# Designing a minibinder against a (2Fe-2S) ferredoxin domain

The target is a (2Fe-2S) ferredoxin domain-containing protein from Spirochaeta thermophila.

Target sequence: MTEDRSIVVCMGSSCHARGNALTVKVIRAWLEEHGLDQDVEVRGELCSGRCKEGPVVRIGNRIYERVQPEAVPDILSFEFPEDM

Starting binder: PNEFARFVTRAGFQLARGRISPSEFATLVMTAFGEETGVEKLEEKAEEVLEKMEKVENPGVFFNFLHLLKKVENPEEFDEVLDKANEMIEEAQ

The predicted pose of the binder on its target:
């Protein structure tokens, strides 16, 4: 069980869902490429009170607001270092 | 090659971890451009933008900025990215 290694993407309201779907795709692709897709859970949640700050990505106790999909690989490398 | 991008990414992670200051990061980036002189005002601008970014307390904004910075090839492009960073900071406030 990966207790603090979950990645949660706030899906927000329907008008912002497209950006969040791309963000989820980038996350899943990165995890697969780095062999973490079976170890790290990725899920979407409806986030009350935070959908205006989207895309929002939560990794453990850290919250990344207004994240562009292009910045996600660096965030993942920062959060899941290879003993650097 | 992407030697600049790798260097900047490592320095950016150190800044995000609180291991170096905005001033130190700005100096490191300017050093990576090599022996270019006359860019002291650009370094000061970078430090100011980075200090503002820390005050917003939005790490997503920082990583959006870092992504753009990795693609910079010269001080003029760095200046343009700093301008975009100011816009992102104002939007996040």
């Amino acid at each position: 069980m990966t207790e603090d290694r979950s990645i949660v993407v706030c899906m927000g309201s329907s008008c912002h869902a497209r950006g969040n779907a791309l963000t989820v795709k980038v996350i899943r692709a990165w995890l697969e490429e780095h062999g973490l897709d079976q170890d790290v859970e990725v899920r979407g949640e409806l986030c009350s009170g935070r959908c205006k700050e989207g895309p929002v990505v939560r990794i453990g106790n850290r919250i990344y607001e207004r994240v562009q999909p292009e910045a996600v690989p660096d965030i993942l490398s920062f959060e899941f270092p290879e003993d650097m | 090659p992407n030697e600049f991008a790798r260097f900047v990414t490592r320095a950016g992670f150190q800044l995000a971890r609180g291991r170096i200051s905005p001033s130190e990061f700005a100096t490191l980036v300017m050093t990576a451009f090599g022996e270019e002189t006359g860019v002291e005002k650009l370094e000061e601008k970078a430090e100011e933008v980075l200090e503002k970014m820390e005050k917003v307390e939005n790490p997503g904004v920082f990583f959006n900025f870092l992504h753009l910075l990795k693609k910079v090839e010269n001080p003029e492009e760095f200046d343009e990215v700093l301008d975009k960073a100011n816009e992102m900071i104002e939007e996040a406030q």

Nothing here was measured: all structures and effects on binding are computational predictions.

1. What do Phe13Met, Asn64Thr and Lys70Met do to the starting binder? Predicted affinity falls sharply, and no reliable complex emerges. The binder's Phe13 lay against target Asp74, Ser77 and Phe78, Asn64 hydrogen-bonded to the target backbone at Arg66 and Gln68, and Lys70 formed a salt bridge with target Asp74. Uncharged methionine cannot keep that bridge, which may contribute.

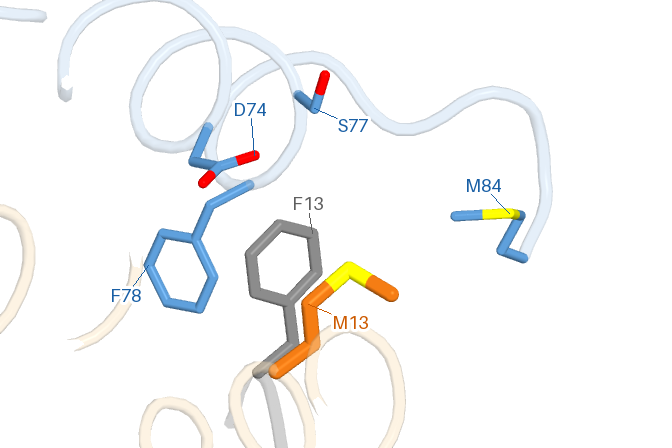
Phe13Met is overlaid on the earlier pose near target Asp74, Ser77, Phe78 and Met84, with the old side chain gray, the new one orange and the target blue. In every panel, a dashed line is a polar contact in that particular model; some don't hold up in repeat predictions, and the text doesn't count them.

2. How does the starting binder respond to Phe13Lys, Gly60Asp and Asn64Ala? It is predicted to bind far more weakly, with no dependable pose. Lysine brings charge toward target Phe78, aspartate adds charge where Gly60 grazed target Tyr64, Glu65 and Val67, and alanine lacks Asn64's hydrogen-bonding amide. Any of these could matter.

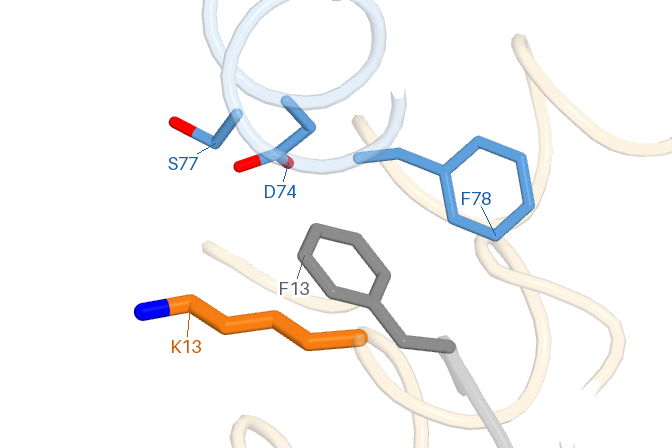
Phe13Lys is overlaid near target Asp74, Ser77 and Phe78.

3. What about Phe13Val, Phe63Ile and His67Tyr? Predicted binding is much worse, and the placement is uncertain. The binder's Phe63 spanned target Tyr64, Asp74, Ile75 and Phe78, a largely hydrophobic patch that isoleucine may cover poorly. Tyrosine also adds bulk where His67 met target Glu70 and Ala71.

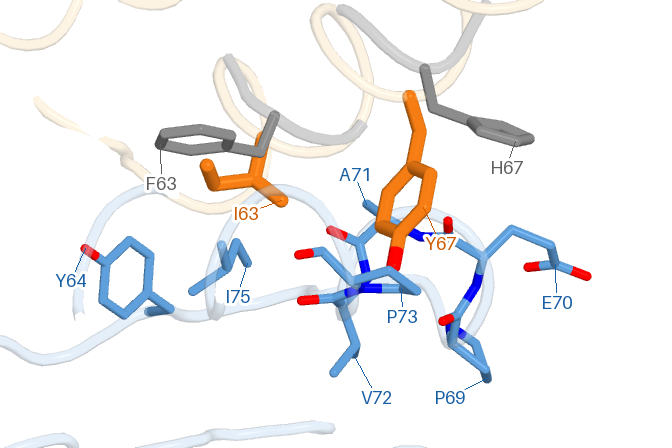
Phe63Ile and His67Tyr are overlaid near target Tyr64, Glu70, Ala71 and Ile75.

4. What follows from Phe13Ile, Leu15Phe and His67Ala? Predicted affinity increases, and this variant becomes the current lead. Ile13 only brushes the target residues Phe13 covered, Ala67 still rests on target Glu70 and Ala71, and position 15 makes no lasting contact. The binder's Asn58 now lies against target Glu65 and hydrogen-bonds to its backbone, while Pro59 reaches target Ile63. Smaller side chains may let the binder settle differently, though no swap is isolated.

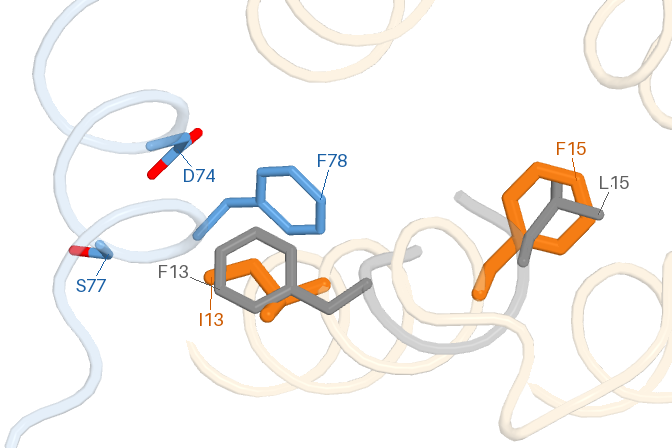
Phe13Ile and Leu15Phe are shown with target Asp74, Ser77 and Phe78.

5. How does the current lead fare with Arg17Ala, Pro59Phe and Lys70Arg? It is predicted to bind much worse. Ala17 loses arginine's hydrogen bonds to the target backbone at Ser77 and Phe78. Phe59 keeps target Tyr64 but trades Ile63 for Arg62 and Phe78, and the binder's Asn58 leaves target Glu65. Arg70 retains the salt bridge and adds a backbone hydrogen bond to target Glu70, so the losses elsewhere seem likelier causes.

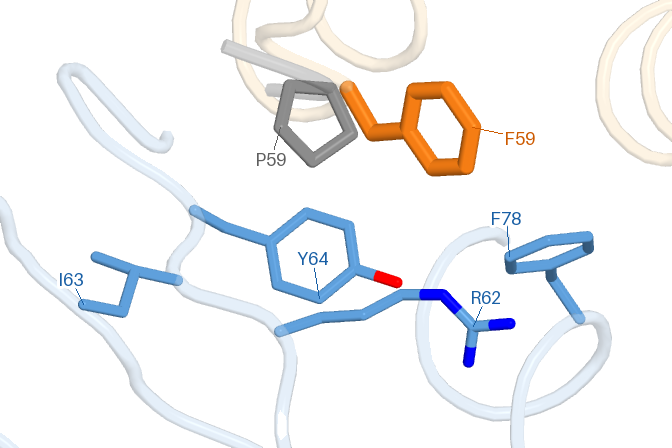
Pro59Phe is shown with target Arg62, Ile63, Tyr64 and Phe78.

6. What happens with Thr9Ala, Ile13His and Phe63Leu? Predicted affinity drops steeply, leaving no trustworthy pose. The binder's Thr9 and Ile13 touched the target only lightly, whereas Phe63 was well seated. Leucine stays hydrophobic but may be a poor substitute for a flat ring between target Tyr64 and Phe78.

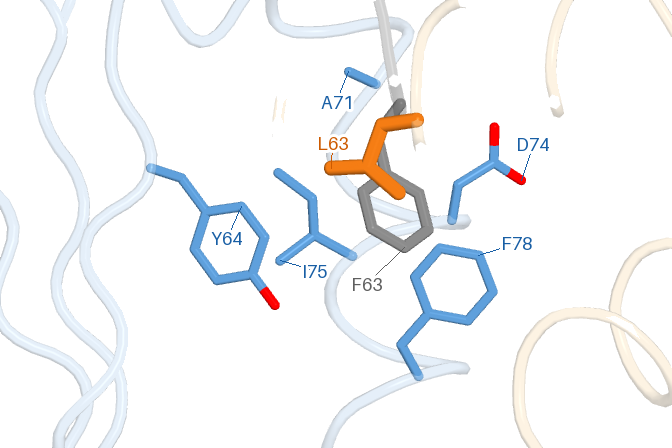
Phe63Leu is shown with target Tyr64, Ala71, Asp74, Ile75 and Phe78.

7. Where do Thr9Ile, Arg17Leu and Phe63Ile take the current lead? The variant is far inferior by the score and cannot be placed reliably. Leucine cannot supply Arg17's hydrogen bonds, position 63 loses its ring, and Ile9 offers nothing polar to target Asp74.

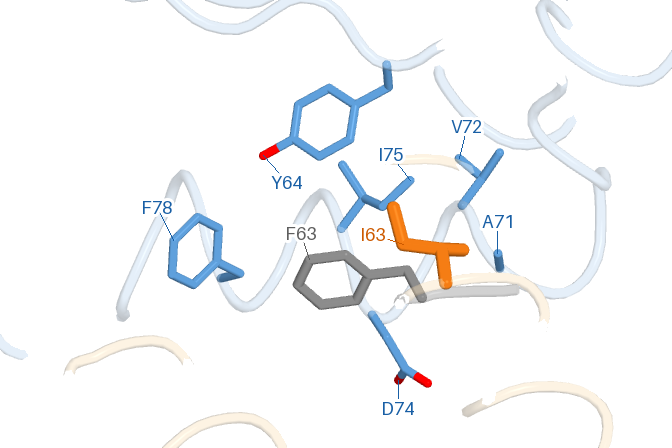
Phe63Ile is overlaid near target Tyr64, Asp74, Ile75 and Phe78.

8. What is the effect of Thr9Ser, Lys41Met and Gly60Ala? The variant is predicted to bind more tightly and takes over as the current lead. Ser9 hydrogen-bonds to target Asp74, which threonine only skimmed. Ala60's methyl group rests on target Tyr64, where glycine made scant contact, and the binder's Ile13 settles against target Ser77. Position 41 has no stable contact, so the gain plausibly comes from the closer fit at 9 and 60.

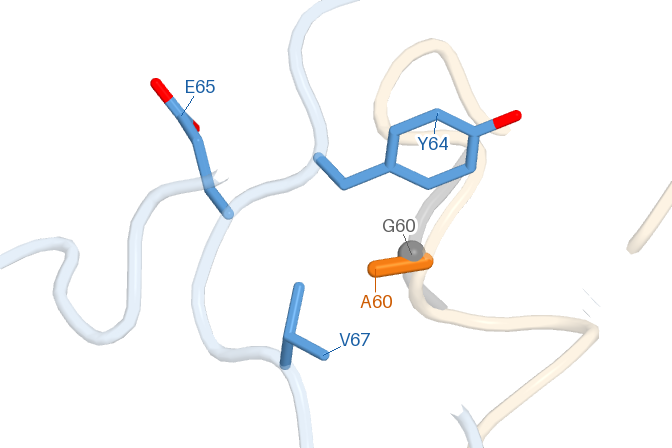
Gly60Ala is shown with target Tyr64, Glu65 and Val67.

9. Do Pro1Ser, Met30Thr and Glu73Lys change anything? Predicted affinity is higher, and all three swaps join the current lead. None of these binder positions touches the target consistently, before or after, so contacts do not explain the gain.

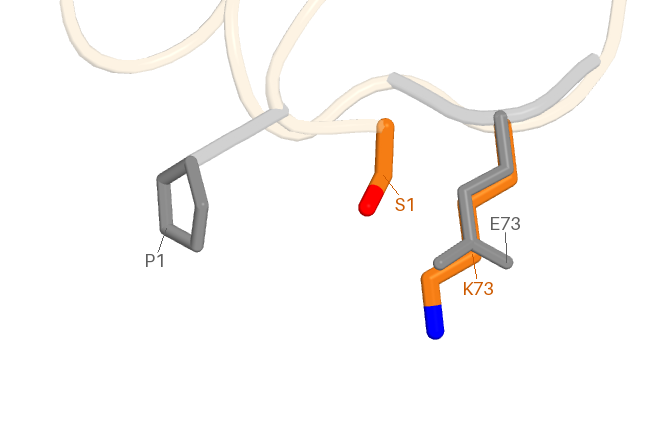
Pro1Ser and Glu73Lys are shown with the old binder overlaid on the new pose and no target residue close enough to draw.

10. How do Ile13Phe, Ala60Ser and Ala67His work out? Predicted affinity decreases greatly. Phe13 adds contact with target Asp74 and Ser60 gains a backbone hydrogen bond to target Glu65, but His67 loses target Ala71. The binder's Ser9 no longer bonds to target Asp74, and Arg17 lets go of target Ser77 and Pro81. Restoring the larger side chains at 13 and 67 may unsettle their neighbors, consistent with trial 4.

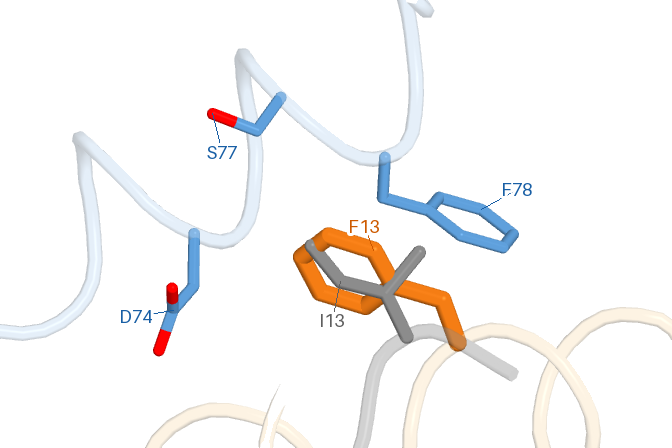
Ile13Phe is shown with target Asp74, Ser77 and Phe78.

11. What comes of Ser9Trp, Ala16Phe and Phe63Tyr? The binder is predicted to bind far worse, without a credible pose. Large rings replace Ser9, which bonded to target Asp74, and Ala16, which sat against target Phe78, so crowding is plausible. Tyr63 also brings a hydroxyl to a mostly nonpolar patch.

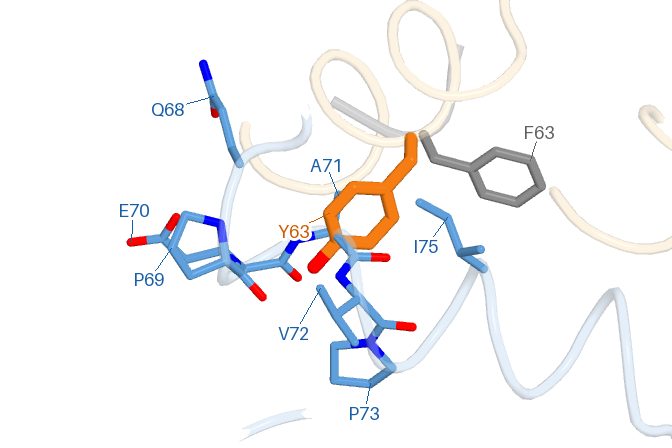
Phe63Tyr is overlaid near target Gln68, Ala71, Val72 and Ile75.

12. How does the current lead take Ile13Leu, Pro59Glu and Phe63Tyr? Predicted affinity is much lower, and the complex is poorly defined. Glutamate puts charge where Pro59 nestled against target Ile63 and Tyr64. Leucine reshapes the contact with target Ser77 and Phe78, and Tyr63's hydroxyl may again be unwelcome.

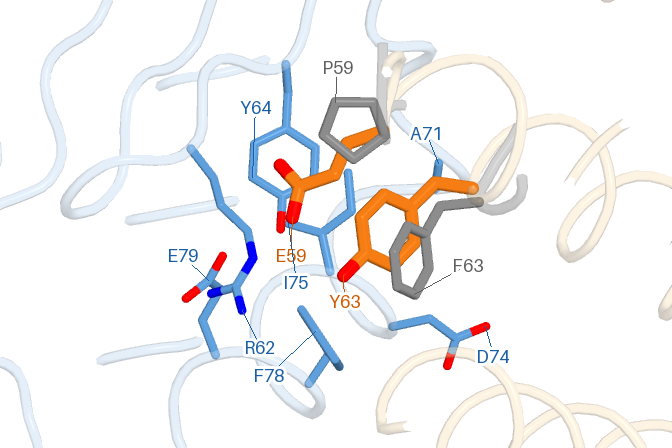
Phe63Tyr and Pro59Glu are overlaid near target Arg62, Tyr64, Ile75 and Phe78.

13. What do Ser9Ala, Asn64Trp and Leu66Trp bring? The variant is predicted to bind much more weakly, with no convincing placement. Alanine cannot hydrogen-bond to target Asp74, and tryptophan probably cannot copy Asn64's bonds to the target backbone. Trp66 adds bulk where leucine lay against target Asp74.

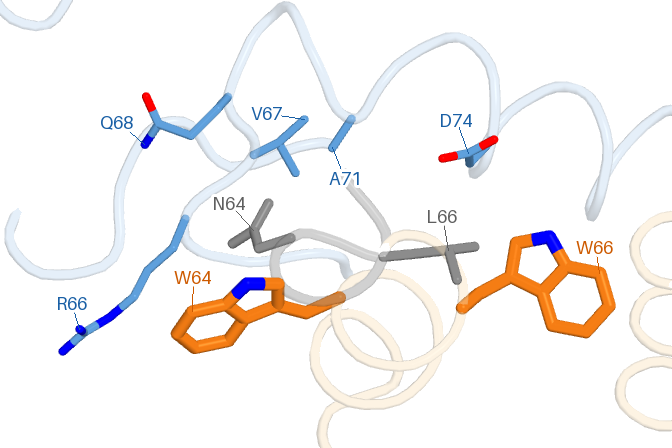
Asn64Trp and Leu66Trp are shown with target Arg66, Gln68, Ala71 and Asp74.

14. And Ser9His, Asn64Trp and Leu66Tyr? This variant is far inferior by the score, and its pose is unresolved. Rings replace both Ser9 and Leu66 beside target Asp74. Asn64Trp is shared with the previous trial, making the lost amide a suspect, though not a proven cause.

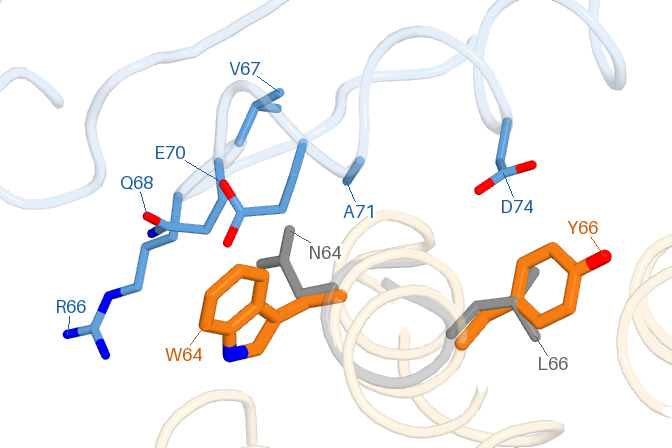
Asn64Trp and Leu66Tyr are shown with target Arg66, Gln68, Glu70 and Asp74.

15. What results from Ile13Val, Phe63Gln and Lys71Thr? Predicted affinity falls a long way, and no clear binding position is found. Valine shortens the reach toward target Ser77 and Phe78, while the binder's Lys71 had only grazed target Glu70. Polar glutamine in Phe63's hydrophobic seat looks the most disruptive.

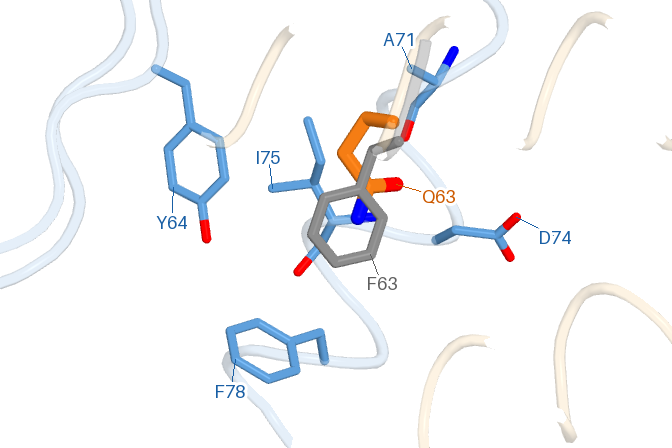
Phe63Gln is overlaid near target Tyr64, Asp74, Ile75 and Phe78.

16. How do Asn58Asp, Phe63Met and Leu66Asp affect the current lead? Predicted binding is far worse, with no reliable docking. The binder's Asn58 contacted target Glu65 and its Leu66 contacted target Asp74, so both new aspartates risk repulsion. Flexible methionine may also fail to replace Phe63's ring.

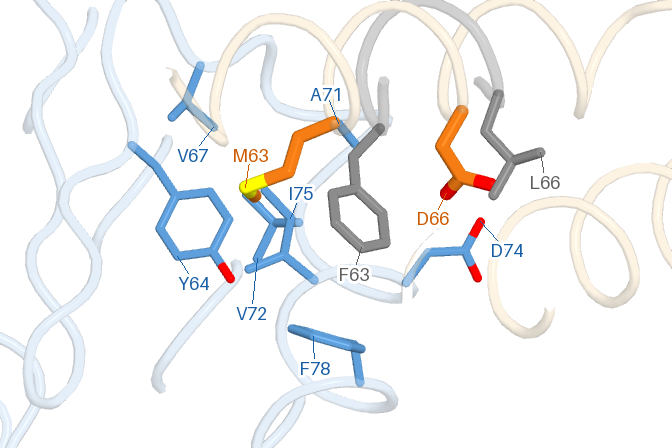
Phe63Met and Leu66Asp are overlaid near target Tyr64, Asp74, Ile75 and Phe78.

The best design overall carries the swaps of trials 4, 8 and 9. It has a confidently modelled interface and is predicted to bind far better than the start.

Final binder: SNEFARFVSRAGIQFARGRISPSEFATLVTTAFGEETGVEMLEEKAEEVLEKMEKVENPAVFFNFLALLKKVKNPEEFDEVLDKANEMIEEAQ

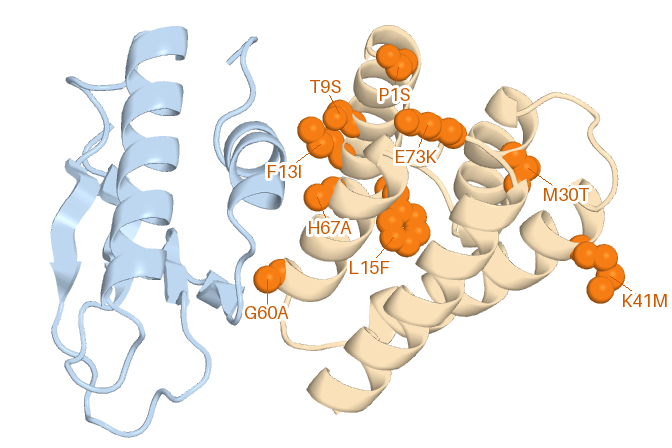
The final complex has the target in pale blue, the binder in pale orange and the changed side chains as orange spheres.

The predictions favor a binder that covers the target's Tyr64, Ile75 and Phe78 with Phe63, supported by compact nonpolar residues: Ile13, Ala16, Pro59 and Ala60, with Ala67 against target Glu70 and Ala71. Around this patch, they favor the binder's Arg17, Asn58 and Asn64 as hydrogen-bond partners for the target backbone. Target Asp74 is met by a small hydroxyl at binder position 9, a positive charge at 70 and leucine at 66.

The predictions argue against replacing Phe63, Asn64 or Arg17, putting large rings at binder positions 9, 13, 16, 66 or 67, and adding acidic side chains at 58, 59, 60 or 66. Because swaps always came in groups, these preferences are inferences rather than isolated effects.